The target was a bacterial PqqD family protein.

Target sequence: MYRKNPRVLETDLAHELILLDPGTGEMFSLNETGRRVWRALPADSAIALARELEAALEVDLETAERDVRALLHRLRASDLIQAE

Starting nanobody, numbered sequentially along its chain: EVQLVESGGGVVQPGGSLRLSCAASGFTISESVIYWYRQAAGIERELIASIFYLNIKMYVDSVKGRFTISRDNSENTMYLQMNSLRAEDTGLYYCAKADEIGIGETITRYTPQYWGQGTLVTVSS

Predicted complex (target, then binder):
Amino acid sequence: MYRKNPRVLETDLAHELILLDPGTGEMFSLNETGRRVWRALPADSAIALARELEAALEVDLETAERDVRALLHRLRASDLIQAE
Amino acid sequence: EVQLVESGGGVVQPGGSLRLSCAASGFTISESVIYWYRQAAGIERELIASIFYLNIKMYVDSVKGRFTISRDNSENTMYLQMNSLRAEDTGLYYCAKADEIGIGETITRYTPQYWGQGTLVTVSS
């Protein structure tokens, strides 16, 4: 189960998503792929997100799952999401 | 070398207005993430506003609707218009510039790294 950290502020720019953590002052720019993952939260699993990307971006599931897991790892390391 | 110089601080009555300036050199503000922070005595600096490329602006709740961040690219200068000032707004006001730190192809991180010296704002009767 993955969910957004509720303290994070966001601004959606069609092809890019900007996140701001007001506690640290850190700002993050997510490209279109990252934007789609973020907007799909909360999610039960990385594979659930990967299936959404597979459908939306016409990439194979194995590639989508690898990319989603890498992104989720980075978002979690930056305290932008919580995982249970 | 990156430099940021704040100015425009002063003493103002509650409910009053004040405009701060942040003159930048060594980089182009239109291509950068720039912040306003403030620091009251005895506490850590707090982020209050930021401006991003394409004139994207973000504010913390405590100043939203009262403060406006802007920039003049021809002057390479950022501004903070502060209206409806309150005693709790008293403090040193800093501008800051981020460094970009890439953390993958899908996400880029911007962390405040360069700071000005600050300009003092005092809101008192």

All structures and outcomes here were computed predictions, and none was checked by experiment.

## Mutant 1

First came T106H/R109N/P112Y, predicted to be a looser binder than its parent, the starting nanobody. In the parent's CDR3, T106 lay against target N31 and T33, R109 formed a salt bridge with target E26, and P112 grazed target G25. The mutant could not be placed reliably, so the lost positive charge was only one possible cause.

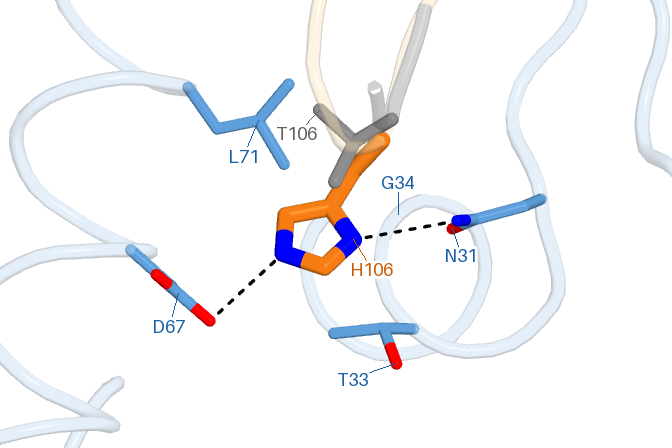
T106H near target N31 and T33, with the old side chain gray, the new one orange and target residues blue. In every panel, a dashed line is a polar contact in that particular model; the description keeps to bonds found in a majority of the models.

## Mutant 2

When Y59R/T111S/P112Y was modeled, the complex was greatly destabilized. Binder T111 had hydrogen-bonded to target E26, while binder Y59 and P112 had only brushed the surface. No dependable binding geometry emerged. Both mutants so far shared the bulky P112Y, but it was never tested alone.

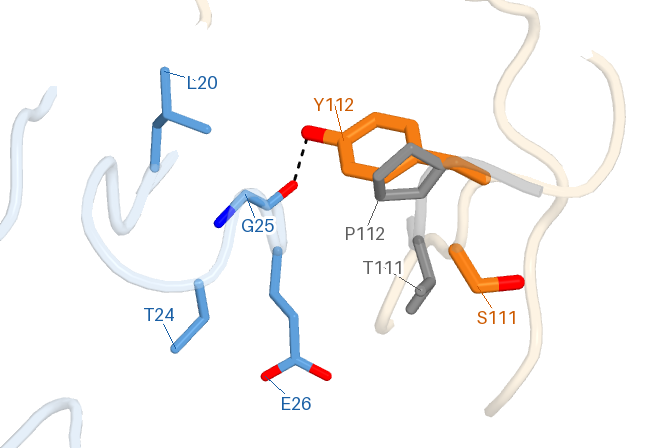
P112Y and T111S beside target G25 and E26.

## Mutant 3

Relative to the parent, V33D/I107D/R109P seemed to strongly disfavor the modeled complex, leaving no clear pose. Binder I107 had nestled among target F28, L30, L71 and R74. A carboxylate would probably be costly in that largely hydrophobic patch, and proline at binder 109 could disrupt the neighboring backbone hydrogen bonds.

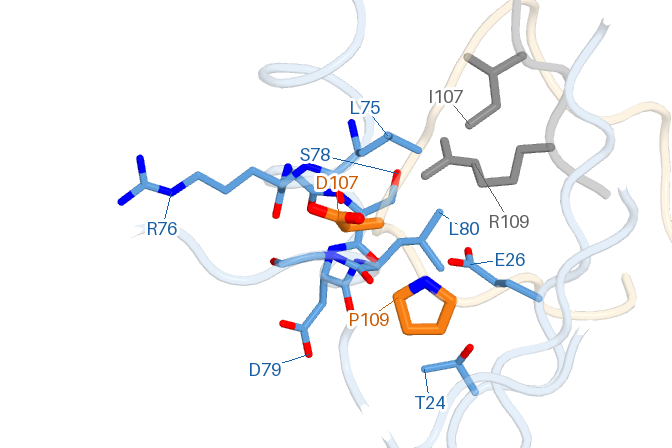
I107D and R109P overlaid on the parent's pose, with target E26, L75 and S78.

## Mutant 4

So, I107F/T108G/R109Q versus the parent: the mutant was predicted to bind more weakly, and its placement was uncertain. Binder T108 had paired backbone to backbone with target S29. Glycine may have loosened that strand, phenylalanine may have fitted poorly at binder 107, or the missing charge at 109 may have mattered.

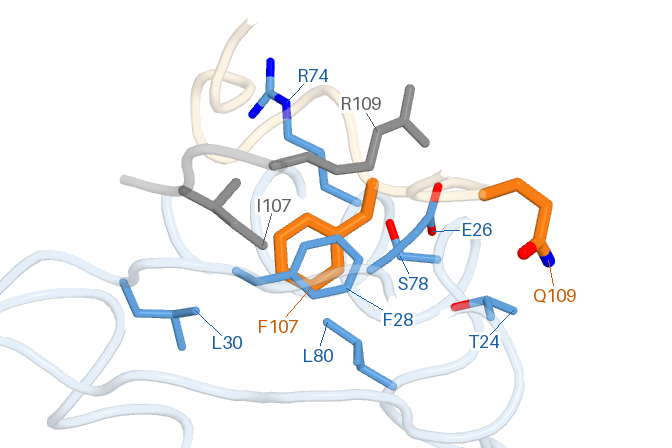
I107F and R109Q on the parent's pose, near target E26, F28 and L30.

## Mutant 5

Relative to the parent, F52S/Y53P/G104S did not appreciably alter the predicted association. In CDR2, F52's packing against target I18 and M27 disappeared, as did Y53's hydrogen bond to target E16. Binder S104 took over from I107 in touching target R74. Either the aromatic contacts were dispensable or their loss was offset. The parent stayed.

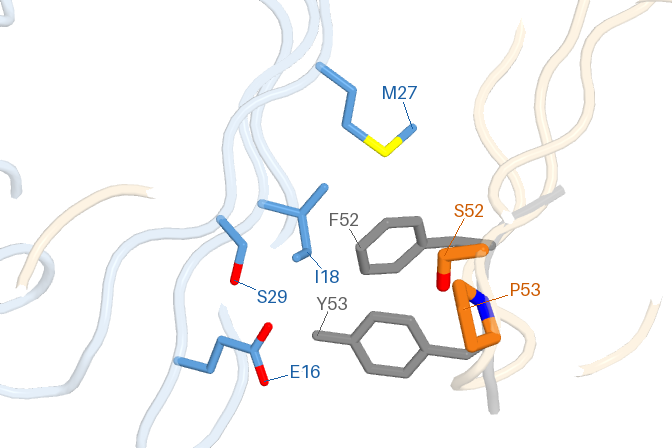
F52S and Y53P with target E16, I18 and M27.

## Mutant 6

In terms of predicted binding, V33W/Y53F/I56N was neither a gain nor a loss. The tryptophan in CDR1 reached target I18 and M27, but binder F53 lacked the hydroxyl to bond with target E16, and binder N56 only skimmed target L13. These effects may have canceled.

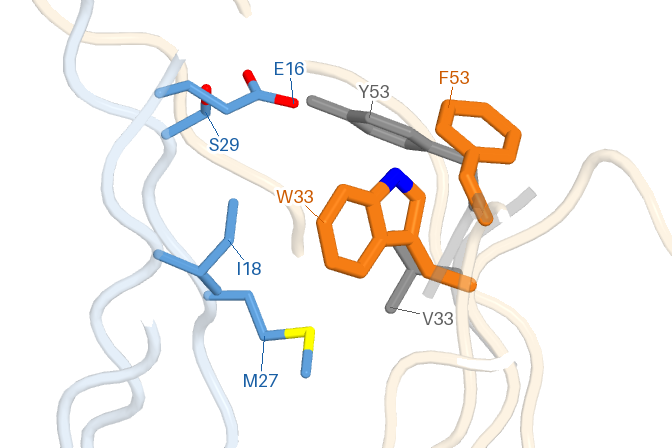
V33W and Y53F with target E16, I18 and M27.

## Mutant 7

Next was I103G, computed to be about as tight a binder as the parent. Binder I103 had rested on target F28 and made a backbone hydrogen bond to target R74. Glycine gave up both, while binder Y35 and L47 picked up target G25 and P22, respectively. The isoleucine appeared nonessential.

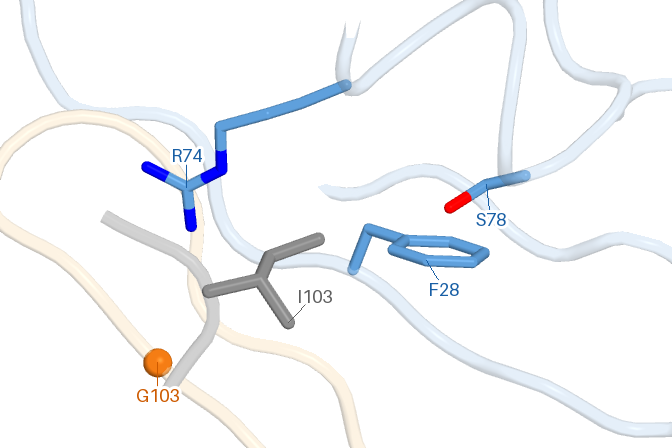
I103G near target F28, R74 and S78.

## Mutant 8

When Y53I/I103T/E105S was modeled, the complex was essentially unaffected. The hydrogen bond to target E16 vanished again, but binder T103 and S105 kept the backbone bonds to target R74 and N31. Bonds made through the main chain can often survive a change of side chain.

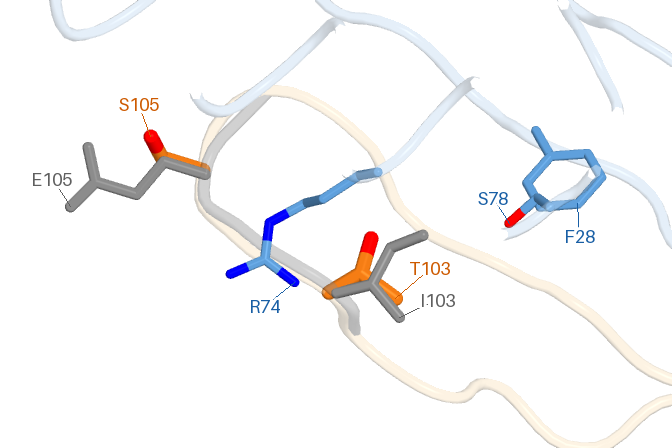
I103T and E105S, shown with target F28, R74 and S78.

## Mutant 9

Relative to the parent, Y110R seemed to leave predicted complex formation unaffected. Arginine preserved the backbone pairing with target M27 but lost tyrosine's packing against it, and binder T111 lost its hydrogen bond to target E26. Here the backbone apparently mattered more than the ring.

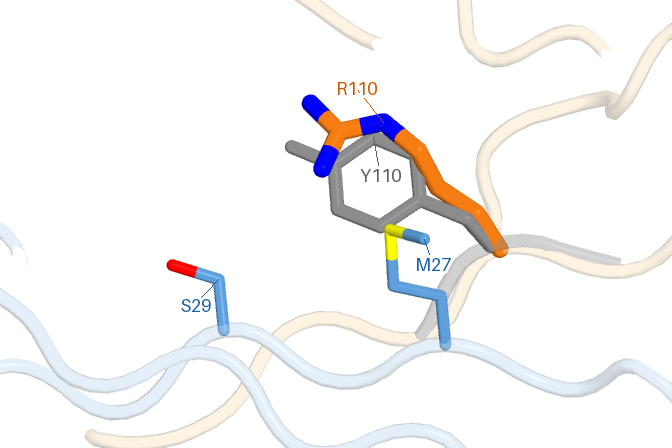
Y110R beside target M27 and S29.

## Mutant 10

So, S50K/Y53F/P112A versus the parent: predicted binding was far weaker, with no trustworthy pose. Y53F had been tolerated in another combination, which cast suspicion on the other two mutations. Binder S50 had sat just within reach of target M27, where a long, charged lysine might not fit, while replacing binder P112 could have made CDR3 floppier.

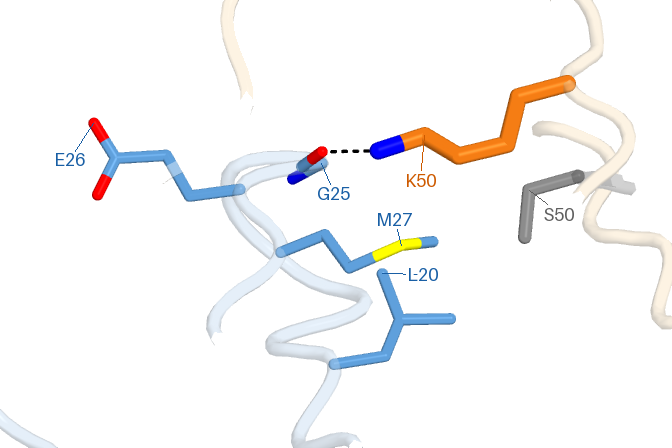
S50K near target L20 and M27.

## Mutant 11

Relative to the parent, F52S/I56V/E105S strengthened the predicted association, and this mutant became the new parent. Binder V56 touched target T11 as well as L13, while binder S52 surrendered most of the phenylalanine's contacts and S105 stayed bonded to target N31. Elsewhere, binder Y35 and L47 met target G25 and P22. Smaller side chains perhaps let this face settle better, although those last contacts had also appeared with I103G without benefit.

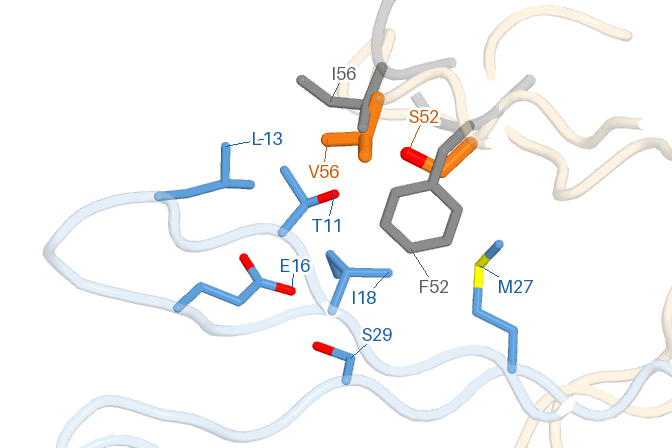
I56V and F52S with target T11, L13, I18 and M27.

## Mutant 12

In terms of predicted binding, L54S was a large step backward from the new parent. Binder L54, in CDR2, had leaned on target L13, and with serine there the nanobody found no well-defined position. This single mutation suggested that leucine's hydrophobic bulk supported the interface, the loop's shape, or both.

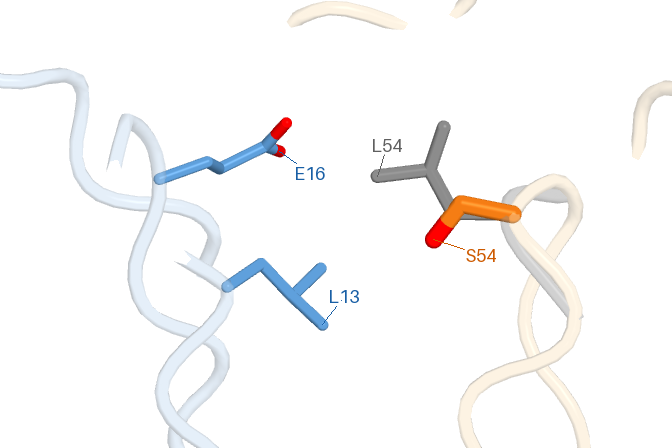
L54S overlaid on the parent's pose, near target L13 and E16.

## Mutant 13

Then came I107K/R109K/Y110H, predicted to be a far looser binder than the parent, with no reliable placement. Binder position 109 kept its charge, and 110 had already tolerated one substitution. The likeliest problem was therefore lysine at 107, facing the nonpolar target residues F28, L30 and L71.

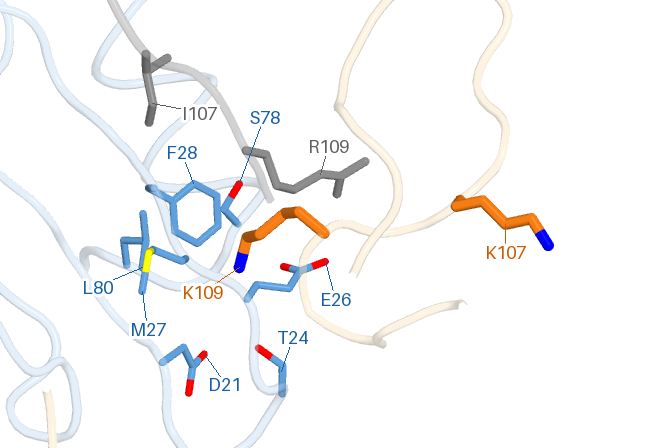
I107K and R109K on the parent's pose, with target E26, M27 and F28.

## Mutant 14

When V56I/I103T/T111S was modeled, the complex was about as stable as before, and the parent was retained. Isoleucine at binder 56 touched target T11 and L13 just as valine had, which argued against crediting valine alone for the earlier gain. Binder S111 still contacted target E26, though without the hydrogen bond.

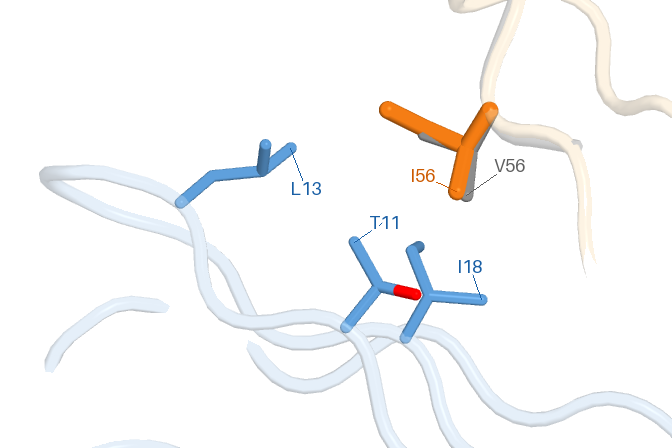
V56I beside target T11, L13 and I18.

## Mutant 15

Relative to the parent, I34T/I101T/G104T seemed to strongly favor the modeled complex, and all three mutations were carried forward. Binder T104 pressed against target R74, where glycine had made no lasting contact, while binder I103 let go of target F28 and R74. Neither binder 34 nor 101 steadily touched the target before or after. The new contact may have helped, but so may indirect changes in loop shape.

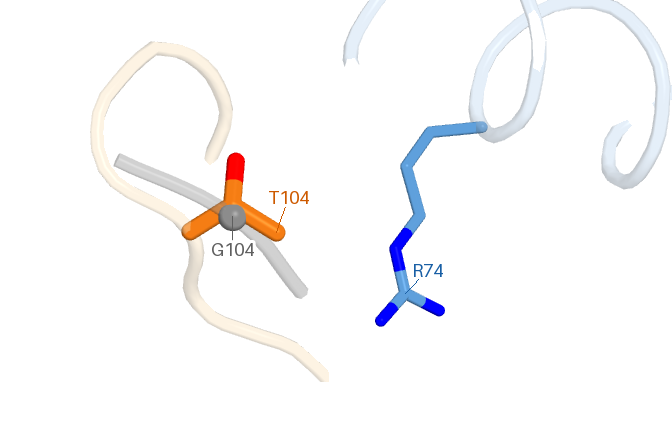
G104T beside target R74.

## Mutant 16

So, Y53Q/R109V/Y110Q versus this latest parent: the mutant was expected to bind far more weakly. Binder 110 switched its backbone partner from target M27 to S29, and binder V109 moved onto target F28, L30 and R74. Binder T106 lost its packing, and T111 its hydrogen bond. The strand had apparently slipped out of register, perhaps because valine suited the hydrophobic patch.

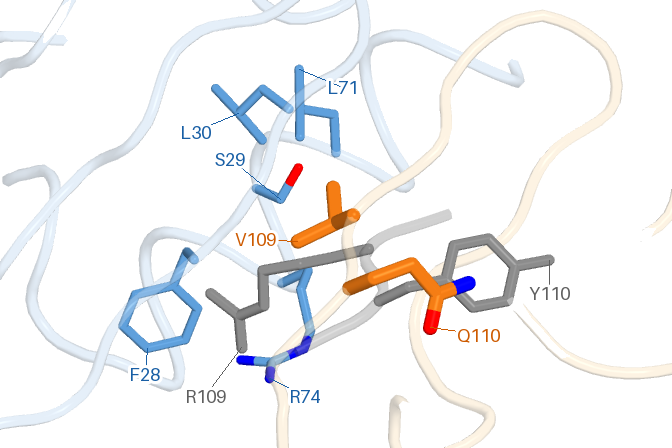
R109V and Y110Q near target F28, S29 and L30, with the old binder laid onto the new pose.

## Mutant 17

Relative to the parent, S52W/Y53R/Y110R greatly weakened the predicted association. Yet binder W52 covered target I18, M27 and S29, binder R53 and R109 formed salt bridges to target E16 and E26, and binder R110 hydrogen-bonded to target S29. Packing was lost between binder 110 and target M27, and between binder T106 and target T33. The contacts did not explain so large a drop.

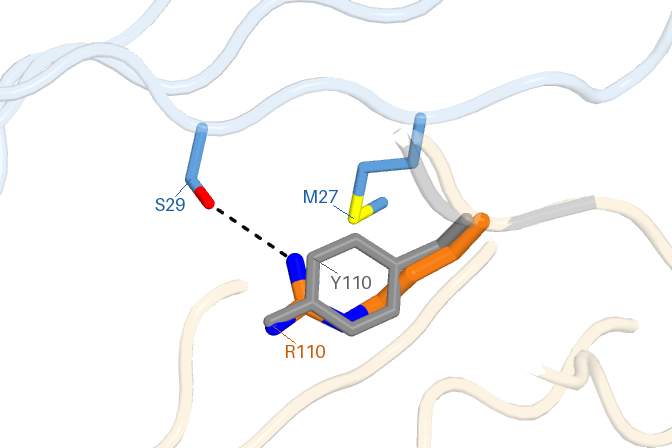
Y110R with target M27 and S29.

## Mutant 18

In terms of computed binding, T106Q/I107Y/Y110D was a major step backward, and no convincing pose remained. All three positions had packed against the target along the paired CDR3 stretch. Tyrosine may have been too large at binder 107, and aspartate a poor neighbor for target M27.

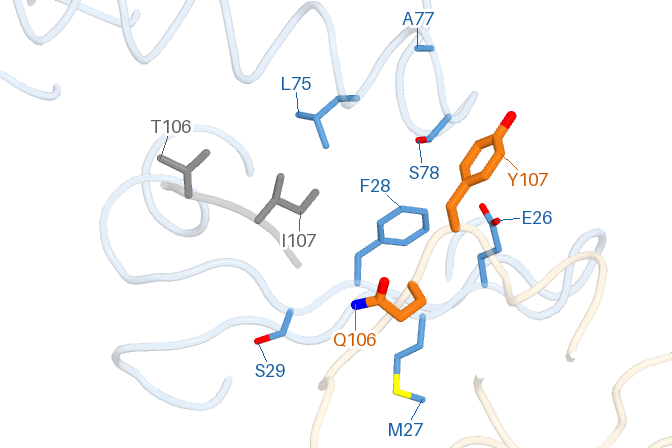
I107Y and T106Q overlaid on the parent's pose, with target F28, S29 and L75.

## Mutant 19

With I103R, the result was a predicted tighter binder than the parent, and the mutation was kept. Neither side chain made a persistent target contact, so the contacts offered no explanation. Arginine may simply have suited an exposed loop position better than isoleucine did.

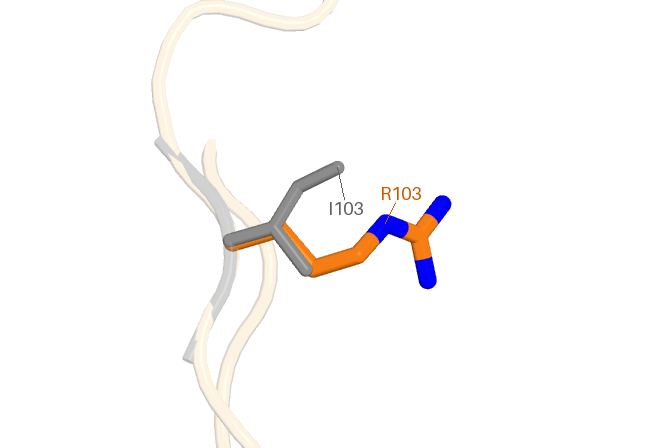
I103R, with no target residue near enough to draw.

## What the predictions favored

That last mutant was the best overall, carrying I34T/F52S/I56V/I101T/I103R/G104T/E105S. It was predicted to bind far better than the start, through a confidently modeled interface.

Final sequence: EVQLVESGGGVVQPGGSLRLSCAASGFTISESVTYWYRQAAGIERELIASISYLNVKMYVDSVKGRFTISRDNSENTMYLQMNSLRAEDTGLYYCAKADETGRTSTITRYTPQYWGQGTLVTVSS

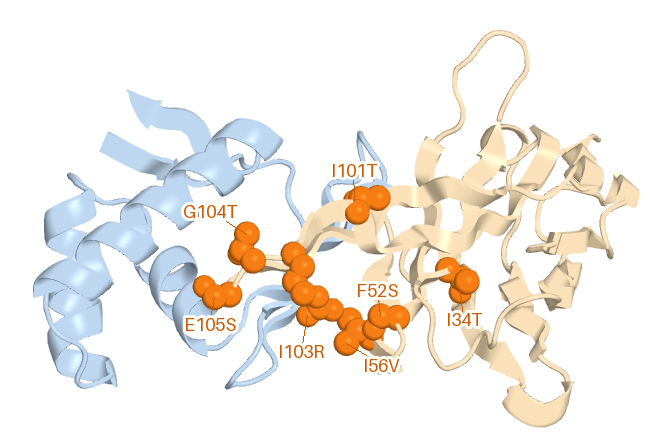
The final complex, with the target pale blue, the binder pale orange and mutated side chains as orange spheres.

Above all, the predictions favored a CDR3 strand held in register, with the backbones of binder T106, T108 and Y110 paired to target N31, S29 and M27. Along it, an aliphatic I107 suited target F28, L30 and L71, and the long, cationic R109 lay over target E26 and F28. Nearby, a small polar T104 met target R74, and binder 103 did better as arginine than as isoleucine.

They also favored a second, mostly hydrophobic surface: binder L47 on target L20 and P22, binder M58 on target L9, E10 and L20, and leucine at binder 54 with valine or isoleucine at 56 near target L13. Serine sufficed at binder 52.

The clearest single change to avoid was L54S. Combinations that put charged or aromatic residues at binder 107, or replaced binder R109 or P112, also fared poorly, and extra salt bridges were no guarantee of better predicted binding.